# Editing a nanobody against a DUF3224 domain-containing protein

Target sequence: MDTTETITARFEVTGWDPEPLAGLDGDWVGAIVMRKRYTEGLVGESVAHFVSSGTEEGGRGYLAAERVTGALPDGRNGSFTVHHGALQHPDDPSAFGYIVPGTGTGDFAAFRGEARILHDERGPFFVLSLAG

Starting nanobody (the binder), numbered sequentially along the chain: QVQLVETGGGLVQAGGSLRLSCVASGGSFNTIRSGWFRQAPGKERDFVAGINIPEFGTYYQDSVKGRFTISRDNAKNTVYLQMNSLKPEDTAVYYCKATVLYRDNGYTPEDVWGRGTLVTVSS

The two are predicted to dock like this:
């Protein structure tokens, strides 16, 4: 068994802005810039760039790159980048996410591992499973 | 102040269908999450279904999966709950909830609740 540190980071969306994609022919993909505030487990903020396709009826998919900056309760602080995405198909939902190794700063310089968005009745939250 | 108004409740036979609507109004805001909760007589209010911004999708209480569908019409600021194959245990007051972000205070989301609409499913 590895000794994996887990961080549960609840967030609130504080901005959600569609942006045009340069060079796009048609409307098969859209982009947004999402801003988040992290309120529990990690206190901070992020900017995420999403691209997404599909419809609610036919299924949707997205990819995102998200830069998180914040502090943990134990005083560690810094920033890191997460890549994540999901497929929202009724019969085949799937998701992935990871901290991009080497993108961390400060106390997060060595951060790497899995990053997943989970959901409960209070809304979405990240679970970060840091690899040693 | 954002206000939520539910409509579409009523009496229906078991196996029947109803569509609930929740219209949001009042000022300049973005809705980042909406949901339906229900409260049966003598019980606590329970989550039924939720719809996030499109990238985070929808989610359902297990007992309603496959029978209920949440959806929204952003142009009308309206969230729907399509309820099919209704059972007597679905009898409850149904409440709409929204988490909104006011454009003039775009940093602090707020939760808002509707007043509820009664759904009665008879055997």
């Amino acid at each position: 068994m590895d000794t994996t540190e887990t961080i549960t980071a609840r967030f609130e969306v504080t901005g959600w802005d569609p942006e045009p994609l340069a060079g796009l022919d048609g409307d098969w993909v859209g982009a947004i810039v999402m801003r988040k505030r992290y309120t529990e487990g990690l206190v901070g903020e992020s900017v995420a760039h999403f691209v997404s396709s599909g419809t609610e009826e036919g299924g949707r998919g997205y990819l995102a790159a998200e830069r998180v900056t914040g502090a943990l309760p134990d005083g560690r602080n810094g920033s890191f980048t997460v890549h994540h995405g999901a497929l929202q198909h009724p019969d085949d939902p799937s998701a992935f996410g990871y901290i991009v190794p080497g993108t961390g700063t400060g106390d997060f310089a060595a951060f790497r591992g899995e990053a997943r968005i989970l959901h409960d009745e209070r809304g979405p939250f990240f679970v970060l499973s840091l690899a040693g | 102040q954002v206000q939520l108004v539910e409509t579409g409740g009523g009496l229906v036979q078991a196996g029947g269908s109803l569509r609930l609507s929740c219209v949001a109004s009042g000022g300049s805001f973005n809705t980042i999450r909406s949901g339906w909760f229900r409260q049966a007589p003598g019980k606590e209010r329970d989550f039924v279904a939720g719809i996030n911004i499109p990238e985070f999708g929808t989610y359902y209480q297990d007992s309603v999966k496959g029978r209920f569908t949440i959806s929204r019409d952003n142009a009308k600021n309206t969230v729907y709950l399509q309820m099919n194959s209704l059972k007597p245990e679905d009898t409850a007051v149904y409440y709409c909830k929204a988490t909104v972000l006011y454009r003039d205070n775009g940093y602090t989301p707020e939760d808002v609740w509707g007043r509820g609409t009664l759904v009665t499913v008879s055997s």

All structures and outcomes here are a model's predictions, unverified by experiment.

## Step 1: R33D/Y107G

How would R33D/Y107G change the interaction with the target?

Result: It is predicted to strengthen it greatly and becomes the incumbent. In CDR1, Arg33 hydrogen-bonds to target Arg122's backbone and lies against Gly123; Asp33 only grazes Pro124. CDR3 position 107 remains peripheral. Binder Phe56 gains target Ala86 and Leu87, so shedding bulk may let CDR2 settle better.

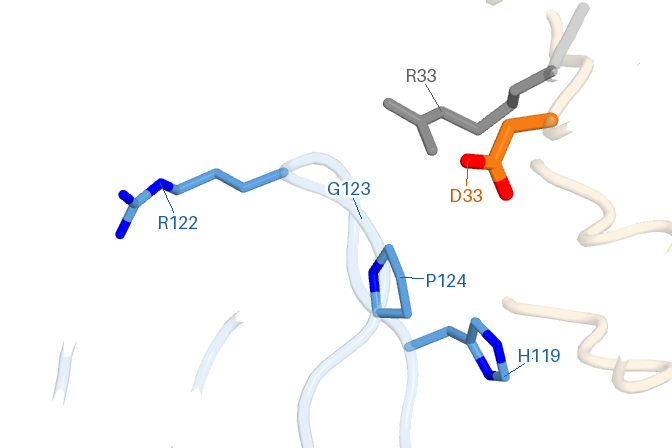
R33D near target His119 and Arg122 to Pro124, with the old side chain gray, the new orange and target residues blue. Only one of the repeated predictions is pictured each time, with dashes for its possible hydrogen bonds; a bond that most other predictions lack is treated as absent in the text.

## Step 2: N52G/P54Y

Is N52G/P54Y expected to keep, gain or lose binding?

Result: It likely loses binding. In CDR2, Gly52 forfeits asparagine's hydrogen bond to target His119. Tyr54 trades proline's contact with target Met34 for Phe50, Tyr62 and hydrogen bonds to Ser52 and Gln88. These gains may not repay the lost bond and added loop flexibility.

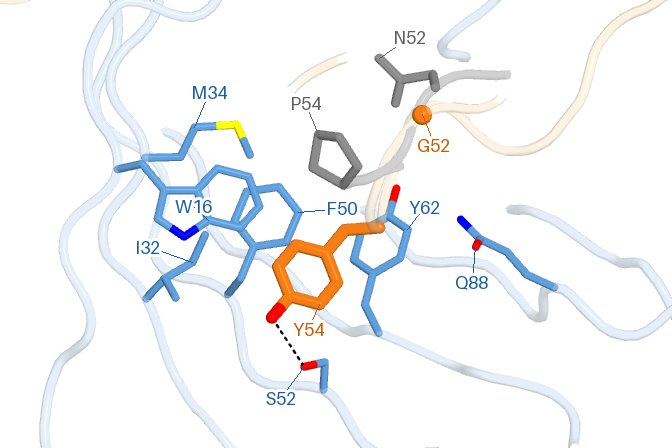
N52G/P54Y with target Trp16, Met34, Phe50, Ser52, Tyr62 and Gln88.

## Step 3: N30L/P54W/P109Q

How should N30L/P54W/P109Q rank against the incumbent?

Result: Far below it, with no reliable predicted placement. CDR1's Asn30 and CDR2's Pro54 both rest on target Trp16, while CDR3's Pro109 skims Glu12 to Thr14. Disturbing the fit around Trp16 is a plausible cause.

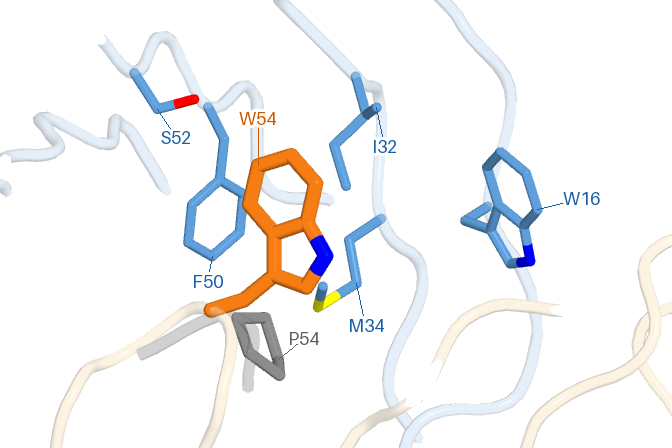
P54W with target Trp16, Ile32, Met34, Phe50 and Ser52.

## Step 4: N30S/T31F

What would N30S/T31F do to the interaction?

Result: It is predicted to weaken it greatly, leaving the binding mode uncertain. Serine may be too short to replace Asn30 against target Trp16, or phenylalanine too bulky where CDR1's Thr31 just brushes that ring.

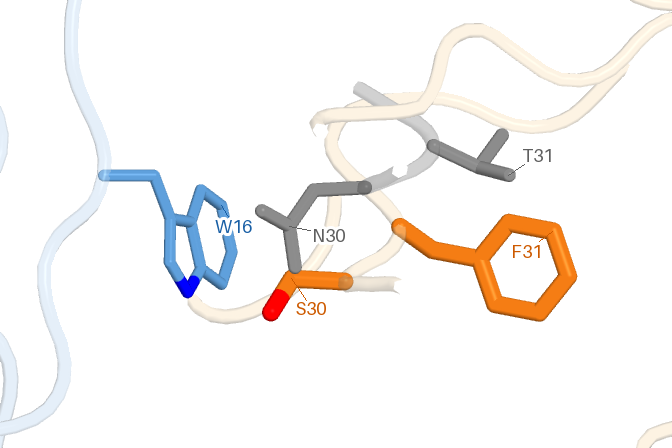
N30S/T31F beside target Trp16.

## Step 5: E55D/G57A

Should E55D/G57A keep, gain or lose binding?

Result: It likely gains binding and becomes the incumbent. In CDR2, Glu55 forms a salt bridge with target Lys36 but sits near negatively charged Glu66. The shorter Asp55 leaves both, keeps Tyr62 and hydrogen-bonds to His119. Ala57 adds a methyl against target His119. Either edit could supply the benefit.

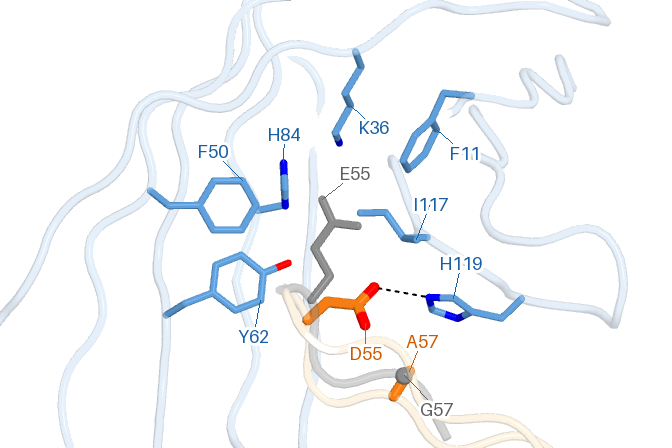
E55D/G57A with target Lys36, Phe50, Tyr62, Ile117 and His119.

## Step 6: T58N/G107R

Where should T58N/G107R rank against the incumbent?

Result: Below it in predicted binding. CDR2's Asn58 grazes target Gln88, where threonine has no steady contact, and Arg107 only brushes Thr14. Binder Phe56 exchanges target Ala86 for a backbone hydrogen bond to Gln88, and binder Asn74 loses one to target Glu56. These mixed changes offer no clear explanation.

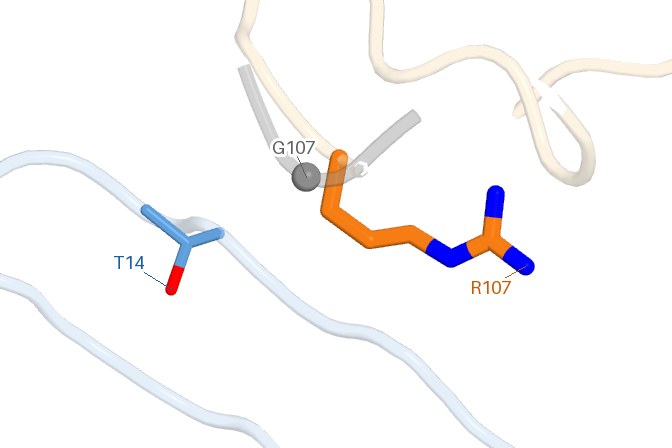
G107R beside target Thr14.

## Step 7: I32G/P54S/F56Y

How would I32G/P54S/F56Y affect the interaction?

Result: The model expects severe weakening and cannot place the binder reliably. Gly32 removes CDR1's hydrophobic cover over target Val13 and Trp16. Ser54 puts a polar group where proline meets target Trp16, Met34 and Phe50, and Tyr56 adds a hydroxyl to a well-packed ring. Any could be costly.

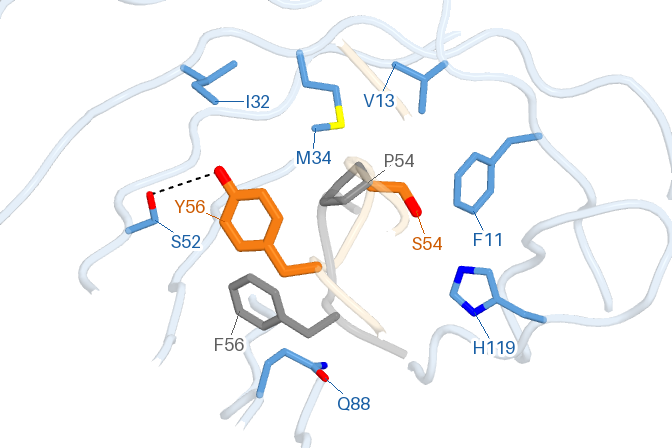
P54S/F56Y with target Phe11, Val13, Met34, Gln88 and His119.

## Step 8: Y59R/L101V

Is Y59R/L101V likely to keep, gain or lose binding?

Result: It likely loses much of it, and no dependable complex emerges. CDR2's Tyr59 lies against target His119 and Asp120, and CDR3's Leu101 against Thr14 and Gly15. Arginine may fit poorly despite the nearby acid, or valine may fall short.

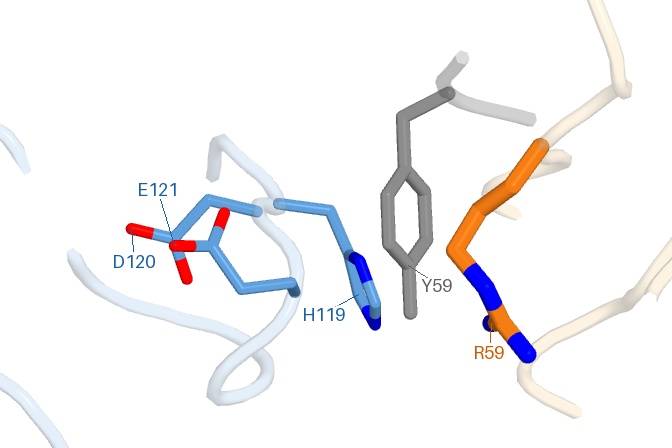
Y59R with target His119, Asp120 and Glu121.

## Step 9: N30M/I32F

How should N30M/I32F rank against the incumbent?

Result: Far below it, with an uncertain predicted orientation. Both CDR1 residues touch target Trp16, and Ile32 also meets Val13. The replacements are larger and hydrophobic, suggesting that shape matters here beyond greasiness.

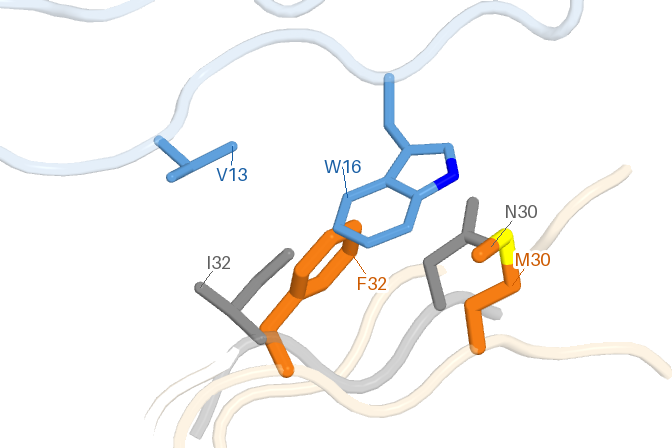
N30M/I32F, laid onto the earlier design's pose, with target Val13 and Trp16.

## Step 10: I53L/D55E

How would I53L/D55E change the interaction?

Result: It is predicted to weaken it greatly. CDR2 position 53 stays marginal near target Trp16. Glu55 regains the target Lys36 salt bridge but approaches Glu66 again and loses aspartate's His119 bond. The longer acid may sit poorly among target Phe50, Tyr62 and Ile117.

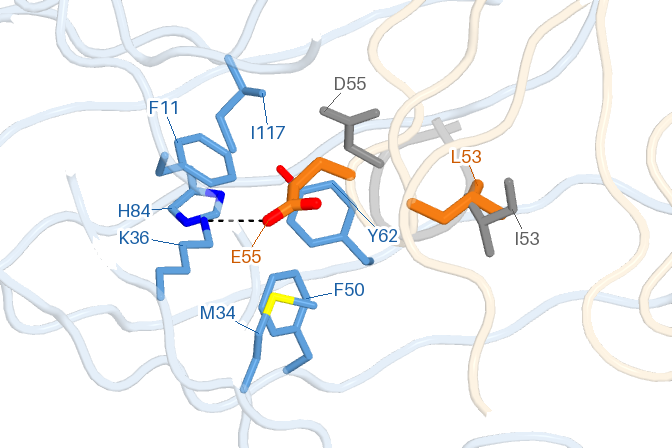
I53L/D55E with target Met34, Lys36, Phe50, Tyr62 and Ile117.

## Step 11: I32S/F56Q

Is I32S/F56Q expected to keep, gain or lose binding?

Result: A large loss is likely, and the model finds no convincing arrangement. Ile32 covers target Val13 and Trp16, while Phe56 spans Arg60 to Tyr62, Ala86 and Gln88. Polar replacements probably cannot reproduce this packing.

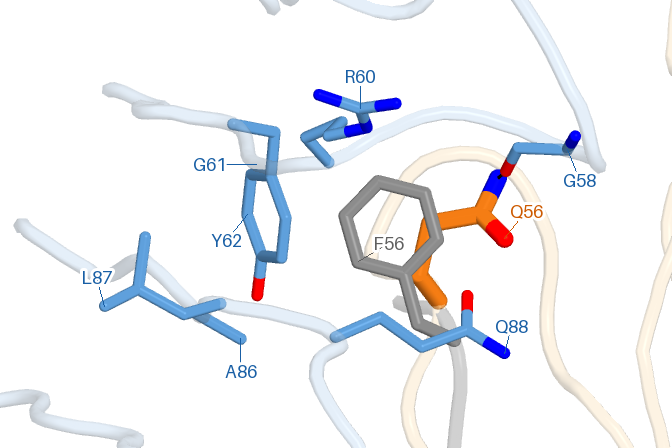
F56Q with target Arg60 to Tyr62 and Ala86 to Gln88.

## Step 12: Y59A/D104R/G107R

Where should Y59A/D104R/G107R rank against the incumbent?

Result: Above it in predicted binding, so all three edits carry forward. Ala59 still meets target His119 and Asp120, suggesting the ring is dispensable. In CDR3, Arg104, like aspartate, makes no lasting contact, and Arg107 skims target Thr14 and Arg37. Target His119 now hydrogen-bonds to binder Asp33 instead of Asp55, which gains target Ile117. No single edit can be credited.

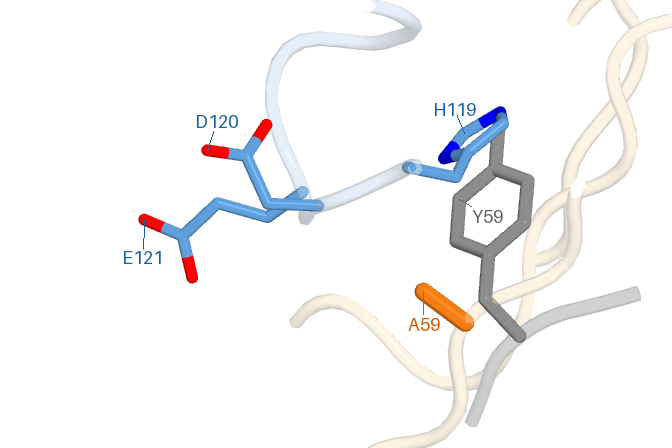
Y59A with target His119, Asp120 and Glu121.

## Step 13: I32P/D33R/D55E

What would I32P/D33R/D55E do to the interaction?

Result: It is predicted to weaken it greatly. Pro32 keeps target Val13 and Trp16. Arg33 abandons target His119 for Arg122's backbone, and Glu55 again reaches Lys36. Binder Phe56 loses target Gly61, Ala86 and Leu87, suggesting that the longer side chains unseat it.

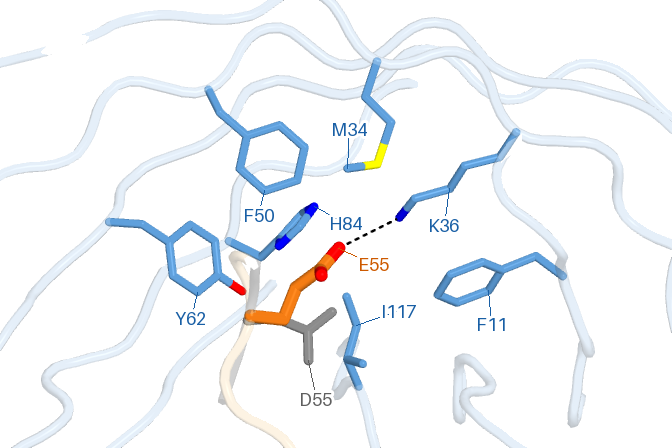
D55E with target Lys36, Phe50, Tyr62 and Ile117.

## Step 14: N30L/T31W/A59F

Should N30L/T31W/A59F keep, gain or lose binding?

Result: It likely loses heavily, with no trustworthy placement. Leucine cannot make Asn30's side-chain hydrogen bonds, and Trp31 may crowd target Trp16. Phe59's size is a weaker suspect, since earlier incumbents accommodate tyrosine there.

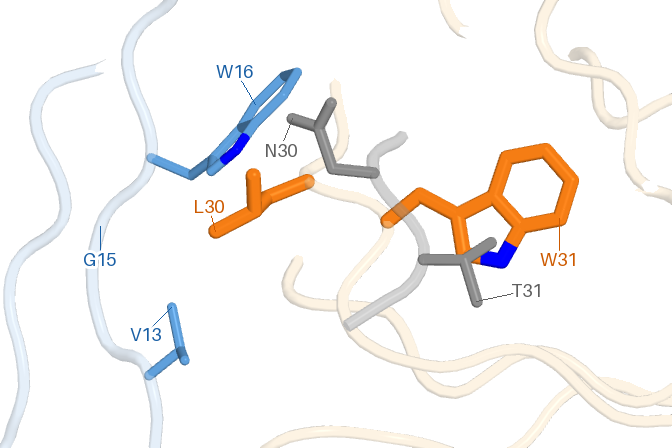
N30L/T31W with target Val13, Gly15 and Trp16.

## Step 15: F56N/A59Q

How should F56N/A59Q rank against the incumbent?

Result: Far below it, with the predicted binding mode unresolved. Small, polar Asn56 probably cannot cover target Arg60 to Tyr62 and Ala86 to Gln88 as phenylalanine does. Gln59 may also fit poorly against target His119 and Asp120.

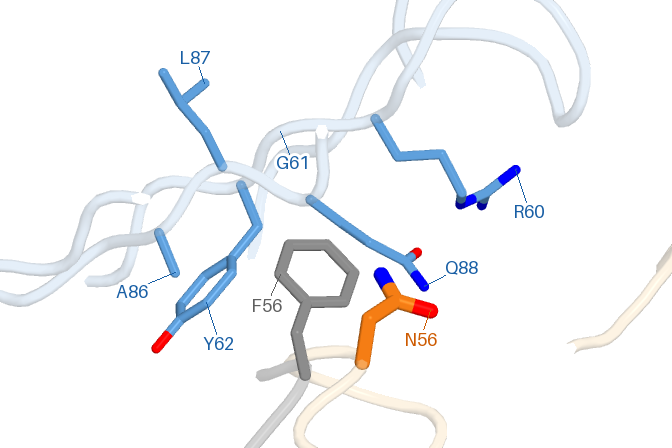
F56N with target Arg60 to Tyr62 and Ala86 to Gln88.

## What the target wants

The best design carries R33D/E55D/G57A/Y59A/D104R/G107R. Its interface is confidently modelled, and it is predicted to bind far better than the start.

Final sequence: QVQLVETGGGLVQAGGSLRLSCVASGGSFNTIDSGWFRQAPGKERDFVAGINIPDFATAYQDSVKGRFTISRDNAKNTVYLQMNSLKPEDTAVYYCKATVLYRRNGRTPEDVWGRGTLVTVSS

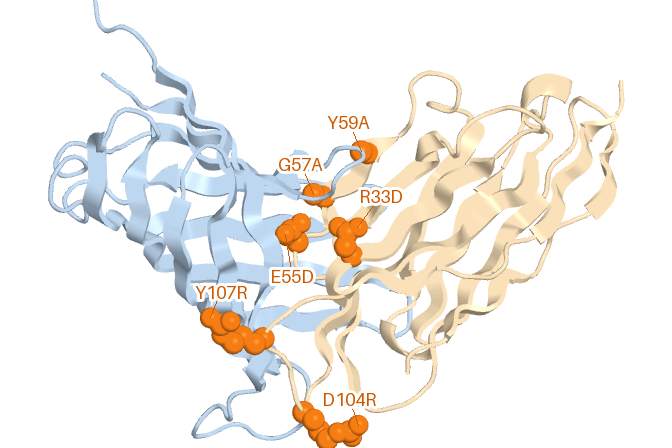
The whole final complex, with the target pale blue, the binder pale orange and side chains that differ from the start as orange spheres.

The predictions favor nonpolar packing from binder Phe56 against target Tyr62 and Ala86 to Gln88, and from Ile32 and Pro54 around target Trp16, which also hydrogen-bonds to binder Asn30. Binder Leu101 covers target Thr14 and Gly15.

They also favor short side chains around target Ile117 to Asp120: binder Asp33 bonding to His119, Asp55 against Ile117, and alanines at 57 and 59.

Variants with Arg33 or Glu55 fare worse despite those residues' polar contacts, as do all that replace binder Asn30, Thr31, Ile32, Pro54 or Phe56. Such changes look best avoided, though every edit comes with others, so these preferences remain inferences.